Side-Chain Replacements in an Antibody Fv Modelled Against a Paracoccus Protein

The target, a transferrin-binding protein-like solute binding protein from Paracoccus, or possibly one domain of it, had this sequence: MGLLEDWENAPYTTVSQMPQTGTATYRGVAMYGEGEVLSSAEMQANFANDSISGRLHNFQAQNGTPISGEVAIRNGVITGAEYSATLAGQLSAAGERASVSGTAYGDFSGRQAEIVDGSISAQVETSYGTEYVSGEMILKR

The starting Fv had these sequences: VH: QVKLQQSGAEFVKAGASVKLSCKTSGYTNDGYRMHWVKQSPGQGLEWIGEIFMEDGETNYNQKFKGKATLTVDKSSSTAYMHLNSLTSEDSAVYYCTSQLKRTYSWGQGTTVTVSS VL: DIELTQSPLSLPVSLGDQASISCTSSQSSLDENYFAEFHWYLQKPGQSPKLLIYTDSLRASGVPDRFSGSGSGTDFTLKISRVEAADLGIYFCSQIYPRLTTFGGGTKLEIK

Predicted structure:
Amino acid sequence: MGLLEDWENAPYTTVSQMPQTGTATYRGVAMYGEGEVLSSAEMQANFANDSISGRLHNFQAQNGTPISGEVAIRNGVITGAEYSATLAGQLSAAGERASVSGTAYGDFSGRQAEIVDGSISAQVETSYGTEYVSGEMILKR
Amino acid sequence: QVKLQQSGAEFVKAGASVKLSCKTSGYTNDGYRMHWVKQSPGQGLEWIGEIFMEDGETNYNQKFKGKATLTVDKSSSTAYMHLNSLTSEDSAVYYCTSQLKRTYSWGQGTTVTVSS
Amino acid sequence: DIELTQSPLSLPVSLGDQASISCTSSQSSLDENYFAEFHWYLQKPGQSPKLLIYTDSLRASGVPDRFSGSGSGTDFTLKISRVEAADLGIYFCSQIYPRLTTFGGGTKLEIK
């Protein structure tokens, strides 16, 4: 009933519908894997220079393991009604530090770009090696 | 349930043109993308391009610029692909496939057979 | 141009085997200049392709958990832990860039 339903029912924003000036802050949620980990997501778009950035924070494991740290969404570029960005950050869980790197790619939805989504492809490096993680995020303003 | 219904098989001579259609039902709005994909006999898939159903904006694979033209009739929820100057290399099955968020649907395919 | 190379082109298996299909891209999905995501499709005999895996490793709705996708950068793998008759057909990888989609050449999964 909330953000997911709003996103699923929203039309893709056309290039002509995208804002040409101004800024917007989008807030929402991200899910990693098949829901084993969740987080909050925040992004800021500047439509005058086609930039977008933000952070993934407040990570919560389904199994209750505490997770601390943040992942930045950086160097984001809006092209048409889509965007791409890089991910970089550090997390800690169960006494282990993890370096996170990766990419996000997504679309704007709504006739005034009210919603932004993202597909997350991440590499998580720990002392035990490298793990690859996929995620999805949905944010609204 | 989203459904895509493609037009019937085409048997045409080299040098001719064809216009293929793809009619959509089941979406609640026109804010989805329609993609076109070529599958040659015994070969993989090639992306031809996409069109936004709402306003007709297109993006093409460079290989198919000049060969394929994508259009839409929004009032009938029908996408079209025009292929010109056909050769035997254009003989293939052509699919339309739609995308809106997590909803993906494929048409049944249209076979185009070009005779020399 | 971005090219996807699938390997092997044909993969003969017995039912119940584990199968592994590779897809190599000419451009890294982790490169800040070439942002993309990977999909995997299955085309069963006489049918249209169907999405199996999106965003590198996420299963599409209704796809059993014996299918798993993995990889990073240029190298991506689809694994099937126990092949069933319904899994036979041609598998395609696809790399999705802003305003551009590319497909691999296909891998036919067939009975020995």
């Amino acid at each position: 009933m909330g953000l997911l339903e709003d996103w699923e029912n929203a039309p893709y924003t056309t290039v002509s519908q995208m804002p040409q000036t101004g800024t917007a802050t989008y807030r929402g949620v991200a899910m990693y894997g098949e829901g084993e980990v969740l987080s909050s997501a925040e992004m800021q778009a500047n439509f005058a220079n086609d930039s977008i950035s933000g952070r993934l924070h407040n990570f919560q494991a389904q199994n209750g393991t505490p997770i601390s740290g943040e992942v930045a969404i950086r160097n984001g570029v809006i092209t048409g009604a889509e965007y791409s960005a890089t991910l970089a950050g550090q997390l800690s869980a169960a006494g282990e530090r993890a370096s996170v790197s990766g990419t996000a790619y997504g679309d704007f939805s709504g006739r005034q770009a009210e919603i932004v989504d993202g597909s997350i492809s991440a590499q998580v490096e720990t002392s035990y090696g490298t793990e690859y993680v996929s995620g999805e995020m949905i944010l609204k303003r | 349930q989203v459904k895509l219904q493609q037009s019937g098989a085409e048997f045409v001579k080299a040098g001719a043109s064809v216009k293929l259609s793809c009619k959509t039902s089941g979406y609640t709005n026109d804010g989805y993308r329609m993609h076109w994909v070529k599958q040659s006999p015994g070969q993989g898939l090639e992306w031809i391009g996409e069109i936004f159903m709402e306003d007709g904006e297109t993006n093409y694979n460079q290989k198919f610029k000049g060969k394929a033209t994508l259009t839409v009739d929004k009032s009938s929820s029908t996408a079209y692909m025009h292929l010109n100057s056909l050769t035997s290399e254009d003989s293939a099955v052509y699919y339309c496939t739609s995308q809106l968020k997590r909803t993906y649907s494929w048409g049944q395919g249209t076979t185009v057979t070009v005779s020399s | 141009d971005i090219e996807l190379t699938q390997s092997p082109l044909s993969l003969p298996v017995s039912l119940g085997d584990q199968a592994s299909i590779s897809c190599t891209s000419s451009q890294s999905s982790l490169d800040e200049n070439y942002f993309a995501e990977f999909h995997w499709y299955l085309q069963k005999p006489g049918q249209s392709p169907k999405l199996l895996i999106y965003t590198d490793s996420l299963r599409a709705s209704g796809v059993p958990d014996r299918f798993s996708g993995s990889g990073s950068g240029t190298d991506f793998t689809l694994k099937i832990s126990r092949v069933e008759a319904a899994d036979l057909g041609i598998y395609f990888c696809s790399q999705i860039y802003p305003r551009l989609t590319t497909f691999g050449g296909g891998t036919k999964l067939e009975i020995k």

The site comprised a stretch of helix and loop near the target's N terminus, including Trp7 and Tyr12, and a face of strands bearing Glu82, Tyr105, Ser119 and Glu136. The heavy chain (HC) mainly covered the former and the light chain (LC) the latter. Antibody residues, numbered sequentially along each chain, are marked HC or LC; unmarked residues belong to the target.

Binding was judged by scoring predicted interfaces, so structures and outcomes alike were computed, not measured. Each mutant was made from and compared with the reference, the best design up to that point.

The first mutant had lysine in place of LC Pro98, a CDR3 residue resting against Tyr105. Predicted binding was improved, and this mutant became the reference. The lysine made no lasting contact, but neighbouring LC Arg99 formed a salt bridge with Glu82, while HC Arg33 lost one with Asp107. Removing the proline may have freed the loop to reposition its arginine.

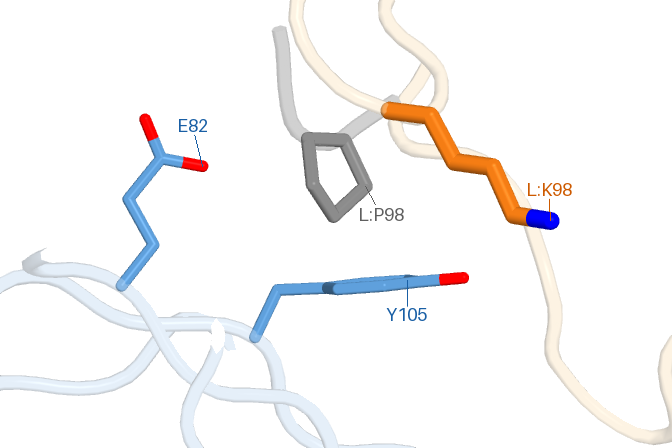
Lysine in place of LC Pro98 near Glu82 and Tyr105, with the old side chain gray, the new one orange and target residues blue. Dashes in these pictures mark polar contacts in a single prediction; the text counts only contacts that most of the models share.

Phenylalanine was put in place of framework residue LC Tyr54, which lay against Glu136 and hydrogen-bonded to it. The mutant was inferior by the score. The ring still packed, so the missing hydroxyl and its bond to the acidic residue probably explained the loss.

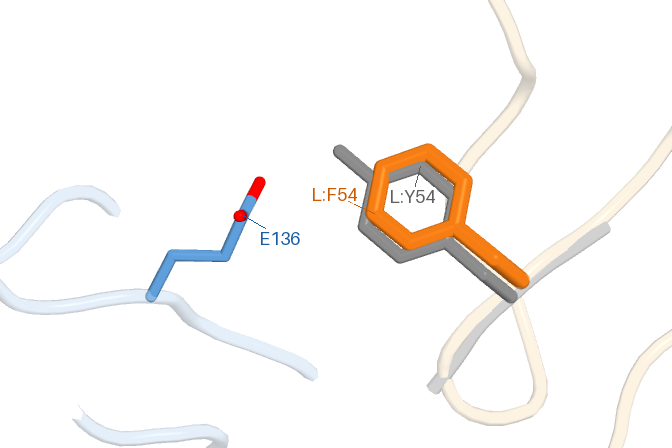
Phenylalanine in place of LC Tyr54, with Glu136.

Alanine in place of LC Tyr34 removed a CDR1 ring that only grazed Thr103 and Tyr105. Predicted binding was unchanged. Alanine still brushed Thr103, and the ring apparently contributed little in this reference.

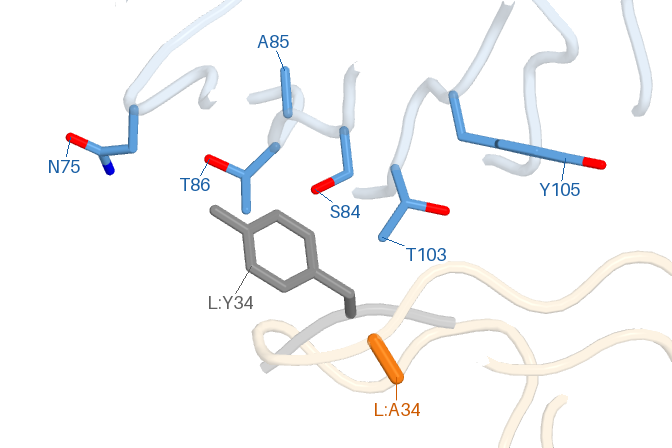
Alanine in place of LC Tyr34, near Ser84, Thr103 and Tyr105.

Aspartate in place of LC Glu37 shortened a CDR1 side chain in faint contact with Ser119. The score was about the same. Aspartate only skimmed Tyr105 and Ser119, suggesting that either acid would serve.

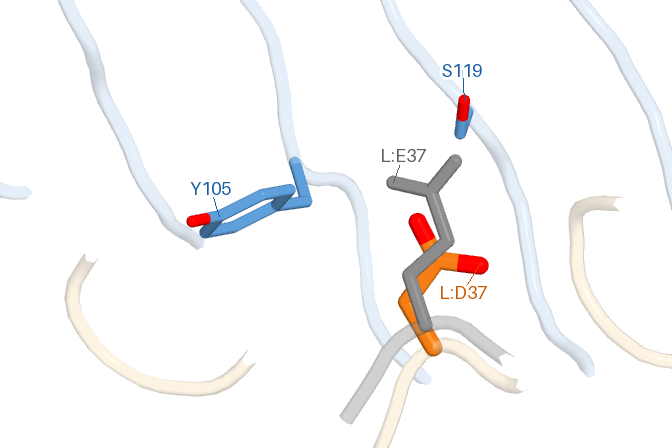
Aspartate in place of LC Glu37, with Tyr105 and Ser119.

The next mutant had glycine in place of HC Lys101. This CDR3 lysine packed against Trp7, Glu8 and Tyr12, and hydrogen-bonded to Ser109, the Ala10 backbone and, through its own backbone, Tyr12. The mutant was predicted to bind far worse. Glycine kept only traces of contact with Trp7 and Tyr12. Lysine probably suited this spot because its methylene groups could lie against aromatic rings while its amino group reached polar partners.

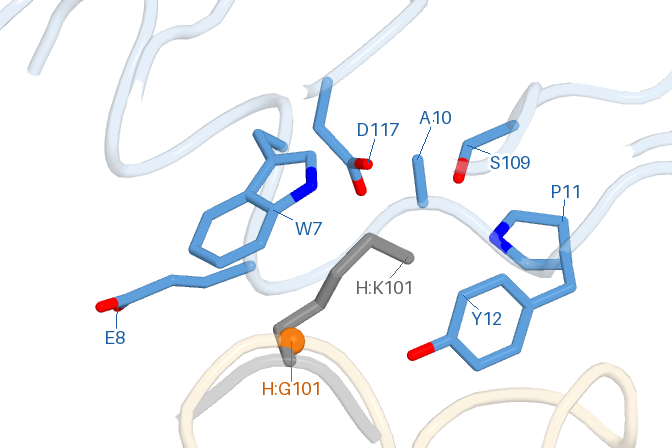
Glycine in place of HC Lys101, near Trp7, Glu8, Ala10, Tyr12 and Ser109.

Lysine was then tried in place of the adjacent HC Leu100, which packed against Tyr12. Superior by the score, this mutant became the reference. The lysine preserved that packing, and HC Lys101 gained a hydrogen bond to the Trp7 backbone. Added positive charge may also have suited this acidic stretch of the target.

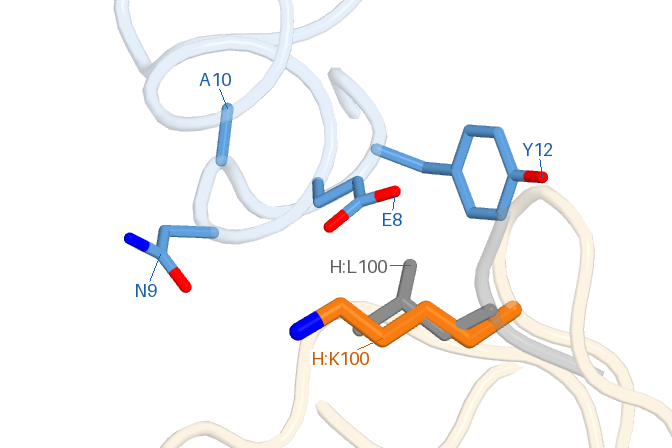
Lysine in place of HC Leu100, with Glu8, Asn9, Ala10 and Tyr12.

Asparagine in place of LC Tyr54 again altered the partner of Glu136. Predicted binding was reduced. Asparagine made no stable contact, and nearby hydrogen bonds from LC Thr55 to Ser134 and LC Asp56 to Ser121 disappeared. Taken with phenylalanine, this suggested that the position needed both a polar tip and the reach to deliver it.

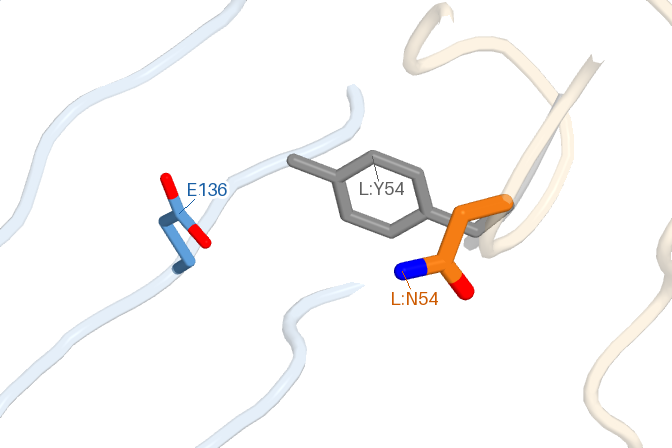
Asparagine in place of LC Tyr54, with Glu136.

One mutant combined leucine in place of HC Phe52, which packed against Tyr12 and Thr14 from CDR2, with serine in place of LC Ala36, which had no regular target contact. It was predicted to bind better and became the reference. Leucine retained Thr14, while serine stayed out of contact. HC Arg33 now lay against Tyr12 and recovered its salt bridge with Asp107. The smaller leucine may have made room, but neither replacement was tested alone.

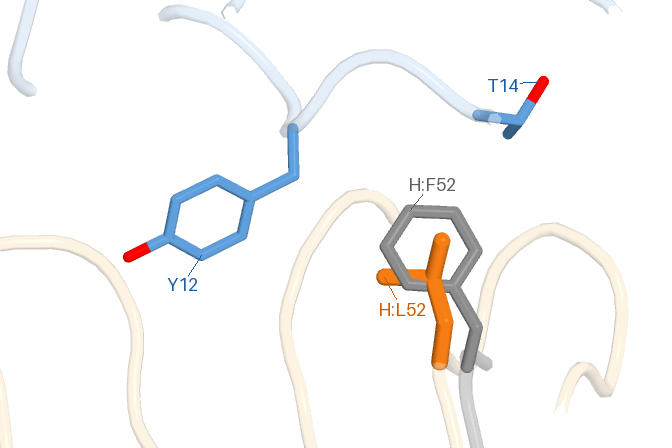
Leucine in place of HC Phe52, with Tyr12 and Thr14.

Glycine in place of LC Asp56 removed a CDR2 side chain that lightly touched Ser121 and Ser134. The result was inferior by the score. Glycine only grazed Ser134, and LC Phe35 lost contact with Ala104, Ser119 and Ile120. A more flexible loop may have unsettled the surrounding packing.

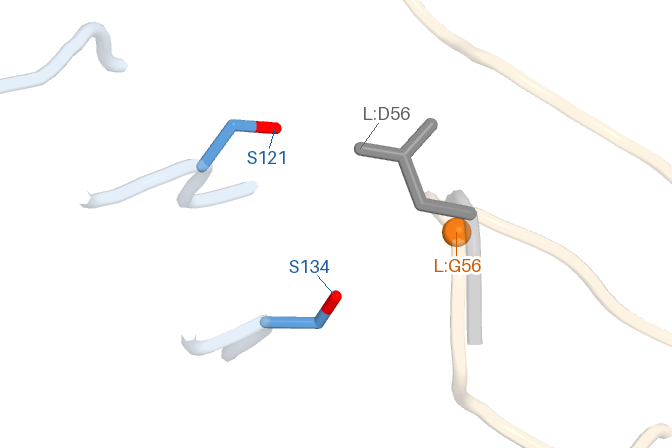
Glycine in place of LC Asp56, with Ser121 and Ser134.

Histidine in place of HC Asn29 was paired with lysine in place of LC Phe35, both in CDR1 loops. The asparagine touched Pro11 and bonded to the Asn9 backbone; the phenylalanine covered Thr103 to Tyr105 and Ser119 to Ser121. Predicted binding was greatly reduced. Both new residues kept much the same partners, although HC Gln99 lost Tyr12 and HC Lys100 lost a bond to Asn9. Burying a charge on this uncharged patch may have been costly, but the histidine could also have contributed.

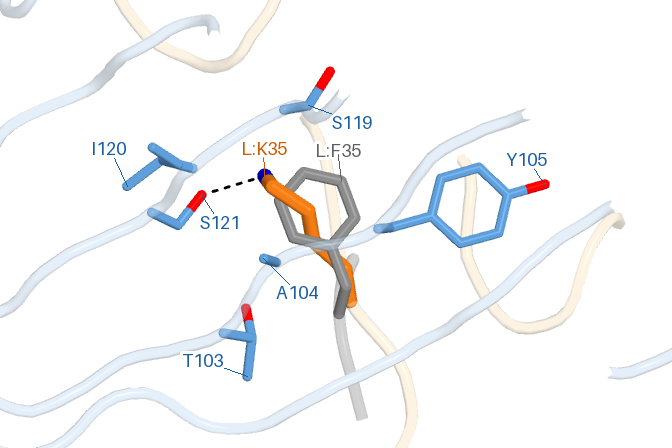
Lysine in place of LC Phe35, with Thr103 to Tyr105 and Ser119 to Ser121.

Tyrosine alone in place of LC Phe35 added a hydroxyl to the ring covering those two strands. Predicted binding was essentially unchanged. Tyrosine packed against the same residues, so the flat ring presumably mattered more than its tip.

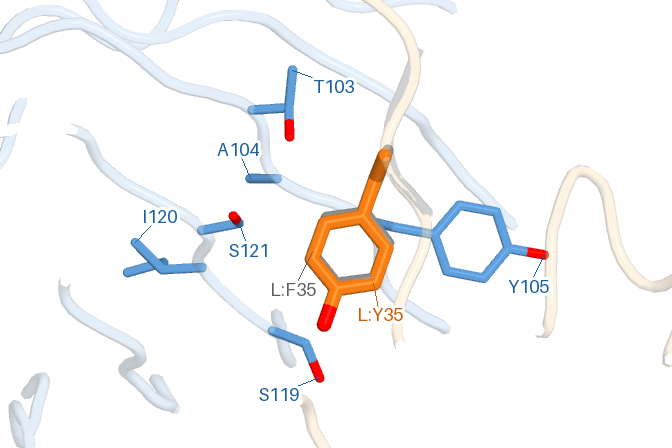
Tyrosine in place of LC Phe35, with Thr103 to Tyr105 and Ser119 to Ser121.

Valine in place of HC Asp55 and methionine in place of HC Glu57 altered CDR2, where the aspartate lay against Thr14 and the glutamate brushed Val15. This mutant was far inferior by the score. It could not be placed reliably on the target, so no contacts explained the loss or showed which replacement caused it.

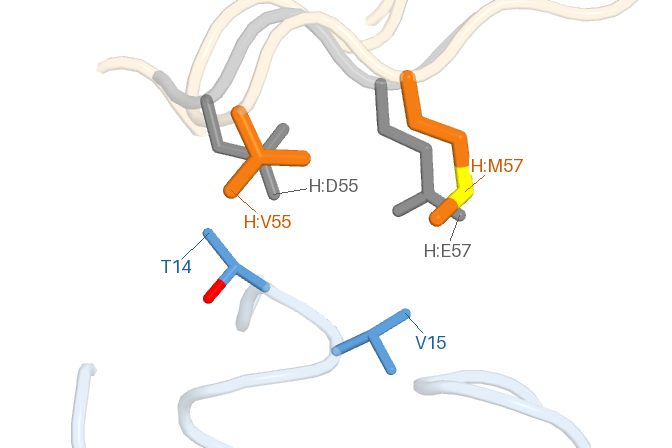
Valine in place of HC Asp55 and methionine in place of HC Glu57, laid onto the earlier design's pose, with Thr14 and Val15.

Another mutant had tyrosine in place of HC Arg102, which touched Trp7 and formed a salt bridge with Glu136, and methionine in place of the strand-covering LC Phe35. It was predicted to bind worse. Tyrosine kept Trp7 and bonded to Ser119 but could not supply the salt bridge, while methionine reached only Thr103 and Tyr105. Either loss could have accounted for the result.

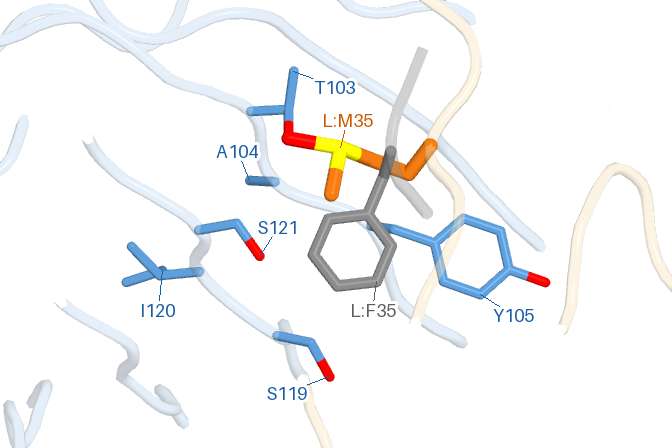
Methionine in place of LC Phe35, with Thr103 to Tyr105 and Ser119 to Ser121.

Tryptophan in place of HC Tyr32, which scarcely contacted Tyr12, accompanied phenylalanine in place of LC Arg99, the salt-bridge partner of Glu82. Predicted binding fell sharply. Tryptophan remained marginal, and phenylalanine packed against Thr79, Glu82 and Tyr105. Trading a complementary charge for a nonpolar ring was a plausible cause, though the tryptophan's effect was not separated.

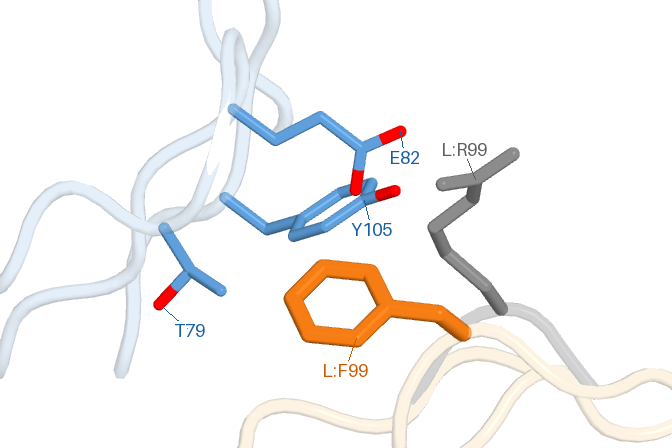
Phenylalanine in place of LC Arg99, with Thr79, Glu82 and Tyr105.

Phenylalanine in place of LC Leu58 enlarged a CDR2 residue lying against Gly33, Ser134 and Glu136. The mutant was inferior by the score. The ring exchanged Gly33 for Met31 and Gly135, while LC Tyr34 lost Ser84 and LC Phe35 lost Ser119 and Ile120. The extra bulk may have shifted the light chain on the strands.

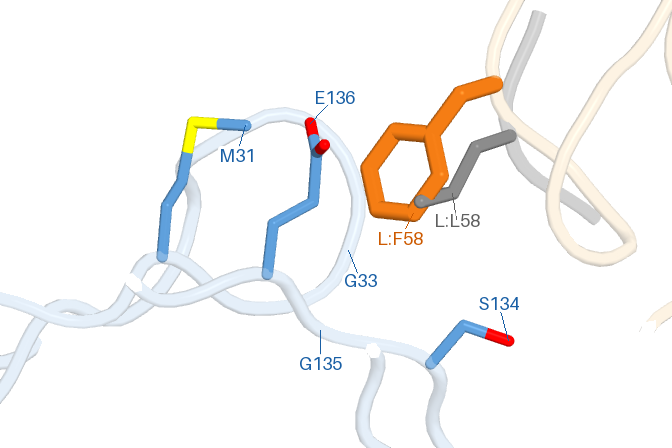
Phenylalanine in place of LC Leu58, with Met31, Gly33 and Ser134 to Glu136.

Leucine was put in place of HC Gly31, whose CDR1 backbone hydrogen-bonded to that of Tyr12. Predicted binding was much reduced, and no dependable model of the complex emerged. So close an approach may have left no room for a side chain, or required a backbone shape that glycine adopts most easily.

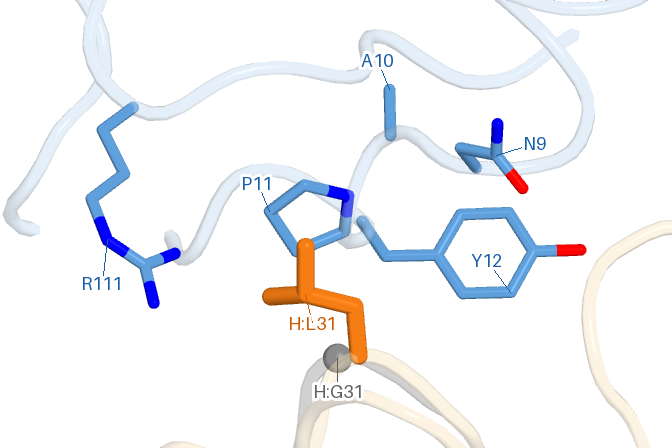
Leucine in place of HC Gly31, laid onto the earlier design's pose, with Asn9 to Tyr12 and Arg111.

Histidine in place of HC Lys101, lodged among Trp7, Glu8, Tyr12 and Ser109, was combined with arginine in place of LC Leu58, beside Gly33, Ser134 and Glu136. The pair was predicted to bind worse. Histidine preserved most contacts but missed Ser109. Arginine bonded to the Gly33 backbone and formed a salt bridge with Glu136, but lost Ser134. The new polar bonds apparently did not repay the losses, which could not be assigned to one replacement.

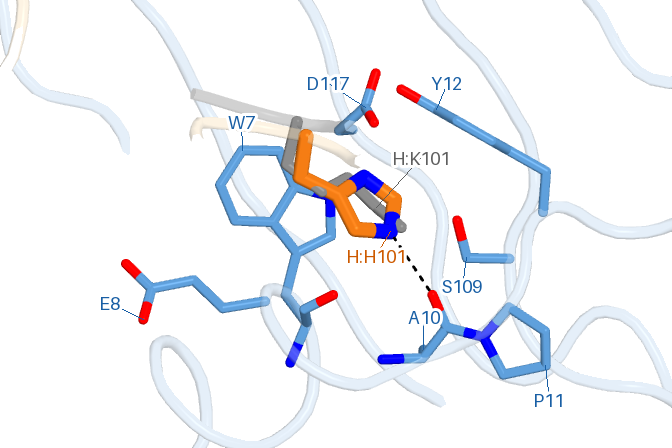
Histidine in place of HC Lys101, near Trp7, Glu8, Ala10, Tyr12 and Ser109.

The best design carried LC Lys98, HC Lys100, HC Leu52 and LC Ser36. Its interface was confidently modelled, and it was predicted to bind far better than the starting Fv. Its sequences were: VH: QVKLQQSGAEFVKAGASVKLSCKTSGYTNDGYRMHWVKQSPGQGLEWIGEILMEDGETNYNQKFKGKATLTVDKSSSTAYMHLNSLTSEDSAVYYCTSQKKRTYSWGQGTTVTVSS VL: DIELTQSPLSLPVSLGDQASISCTSSQSSLDENYFSEFHWYLQKPGQSPKLLIYTDSLRASGVPDRFSGSGSGTDFTLKISRVEAADLGIYFCSQIYKRLTTFGGGTKLEIK

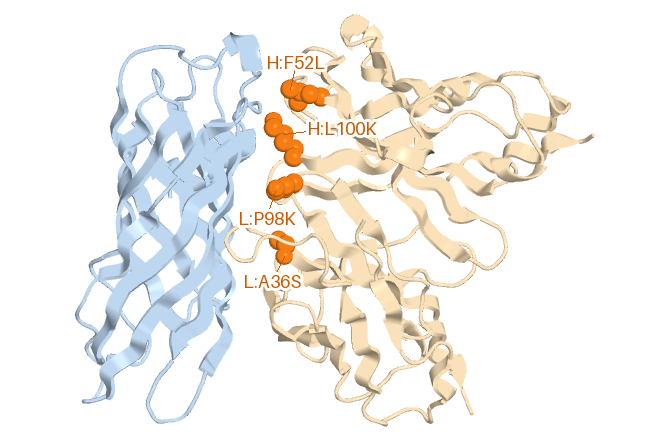
The final complex, with the target pale blue, the binder pale orange and side chains differing from the start as orange spheres.

Against the target's N-terminal stretch, the predictions favored lysines at HC 100 and 101, combining reach with positive charge, and glycine at HC 31 beside the Tyr12 backbone. On the strands they favored phenylalanine or tyrosine at LC 35, tyrosine at LC 54 to bond with Glu136, and the compact leucine at LC 58. With less certainty, because the evidence came from paired replacements, they supported leucine at HC 52 and arginines at LC 99 and HC 102, facing Glu82 and Glu136. They argued against glycine at HC 101 or LC 56, added bulk at HC 31 or LC 58, and making both acidic residues at HC 55 and 57 hydrophobic.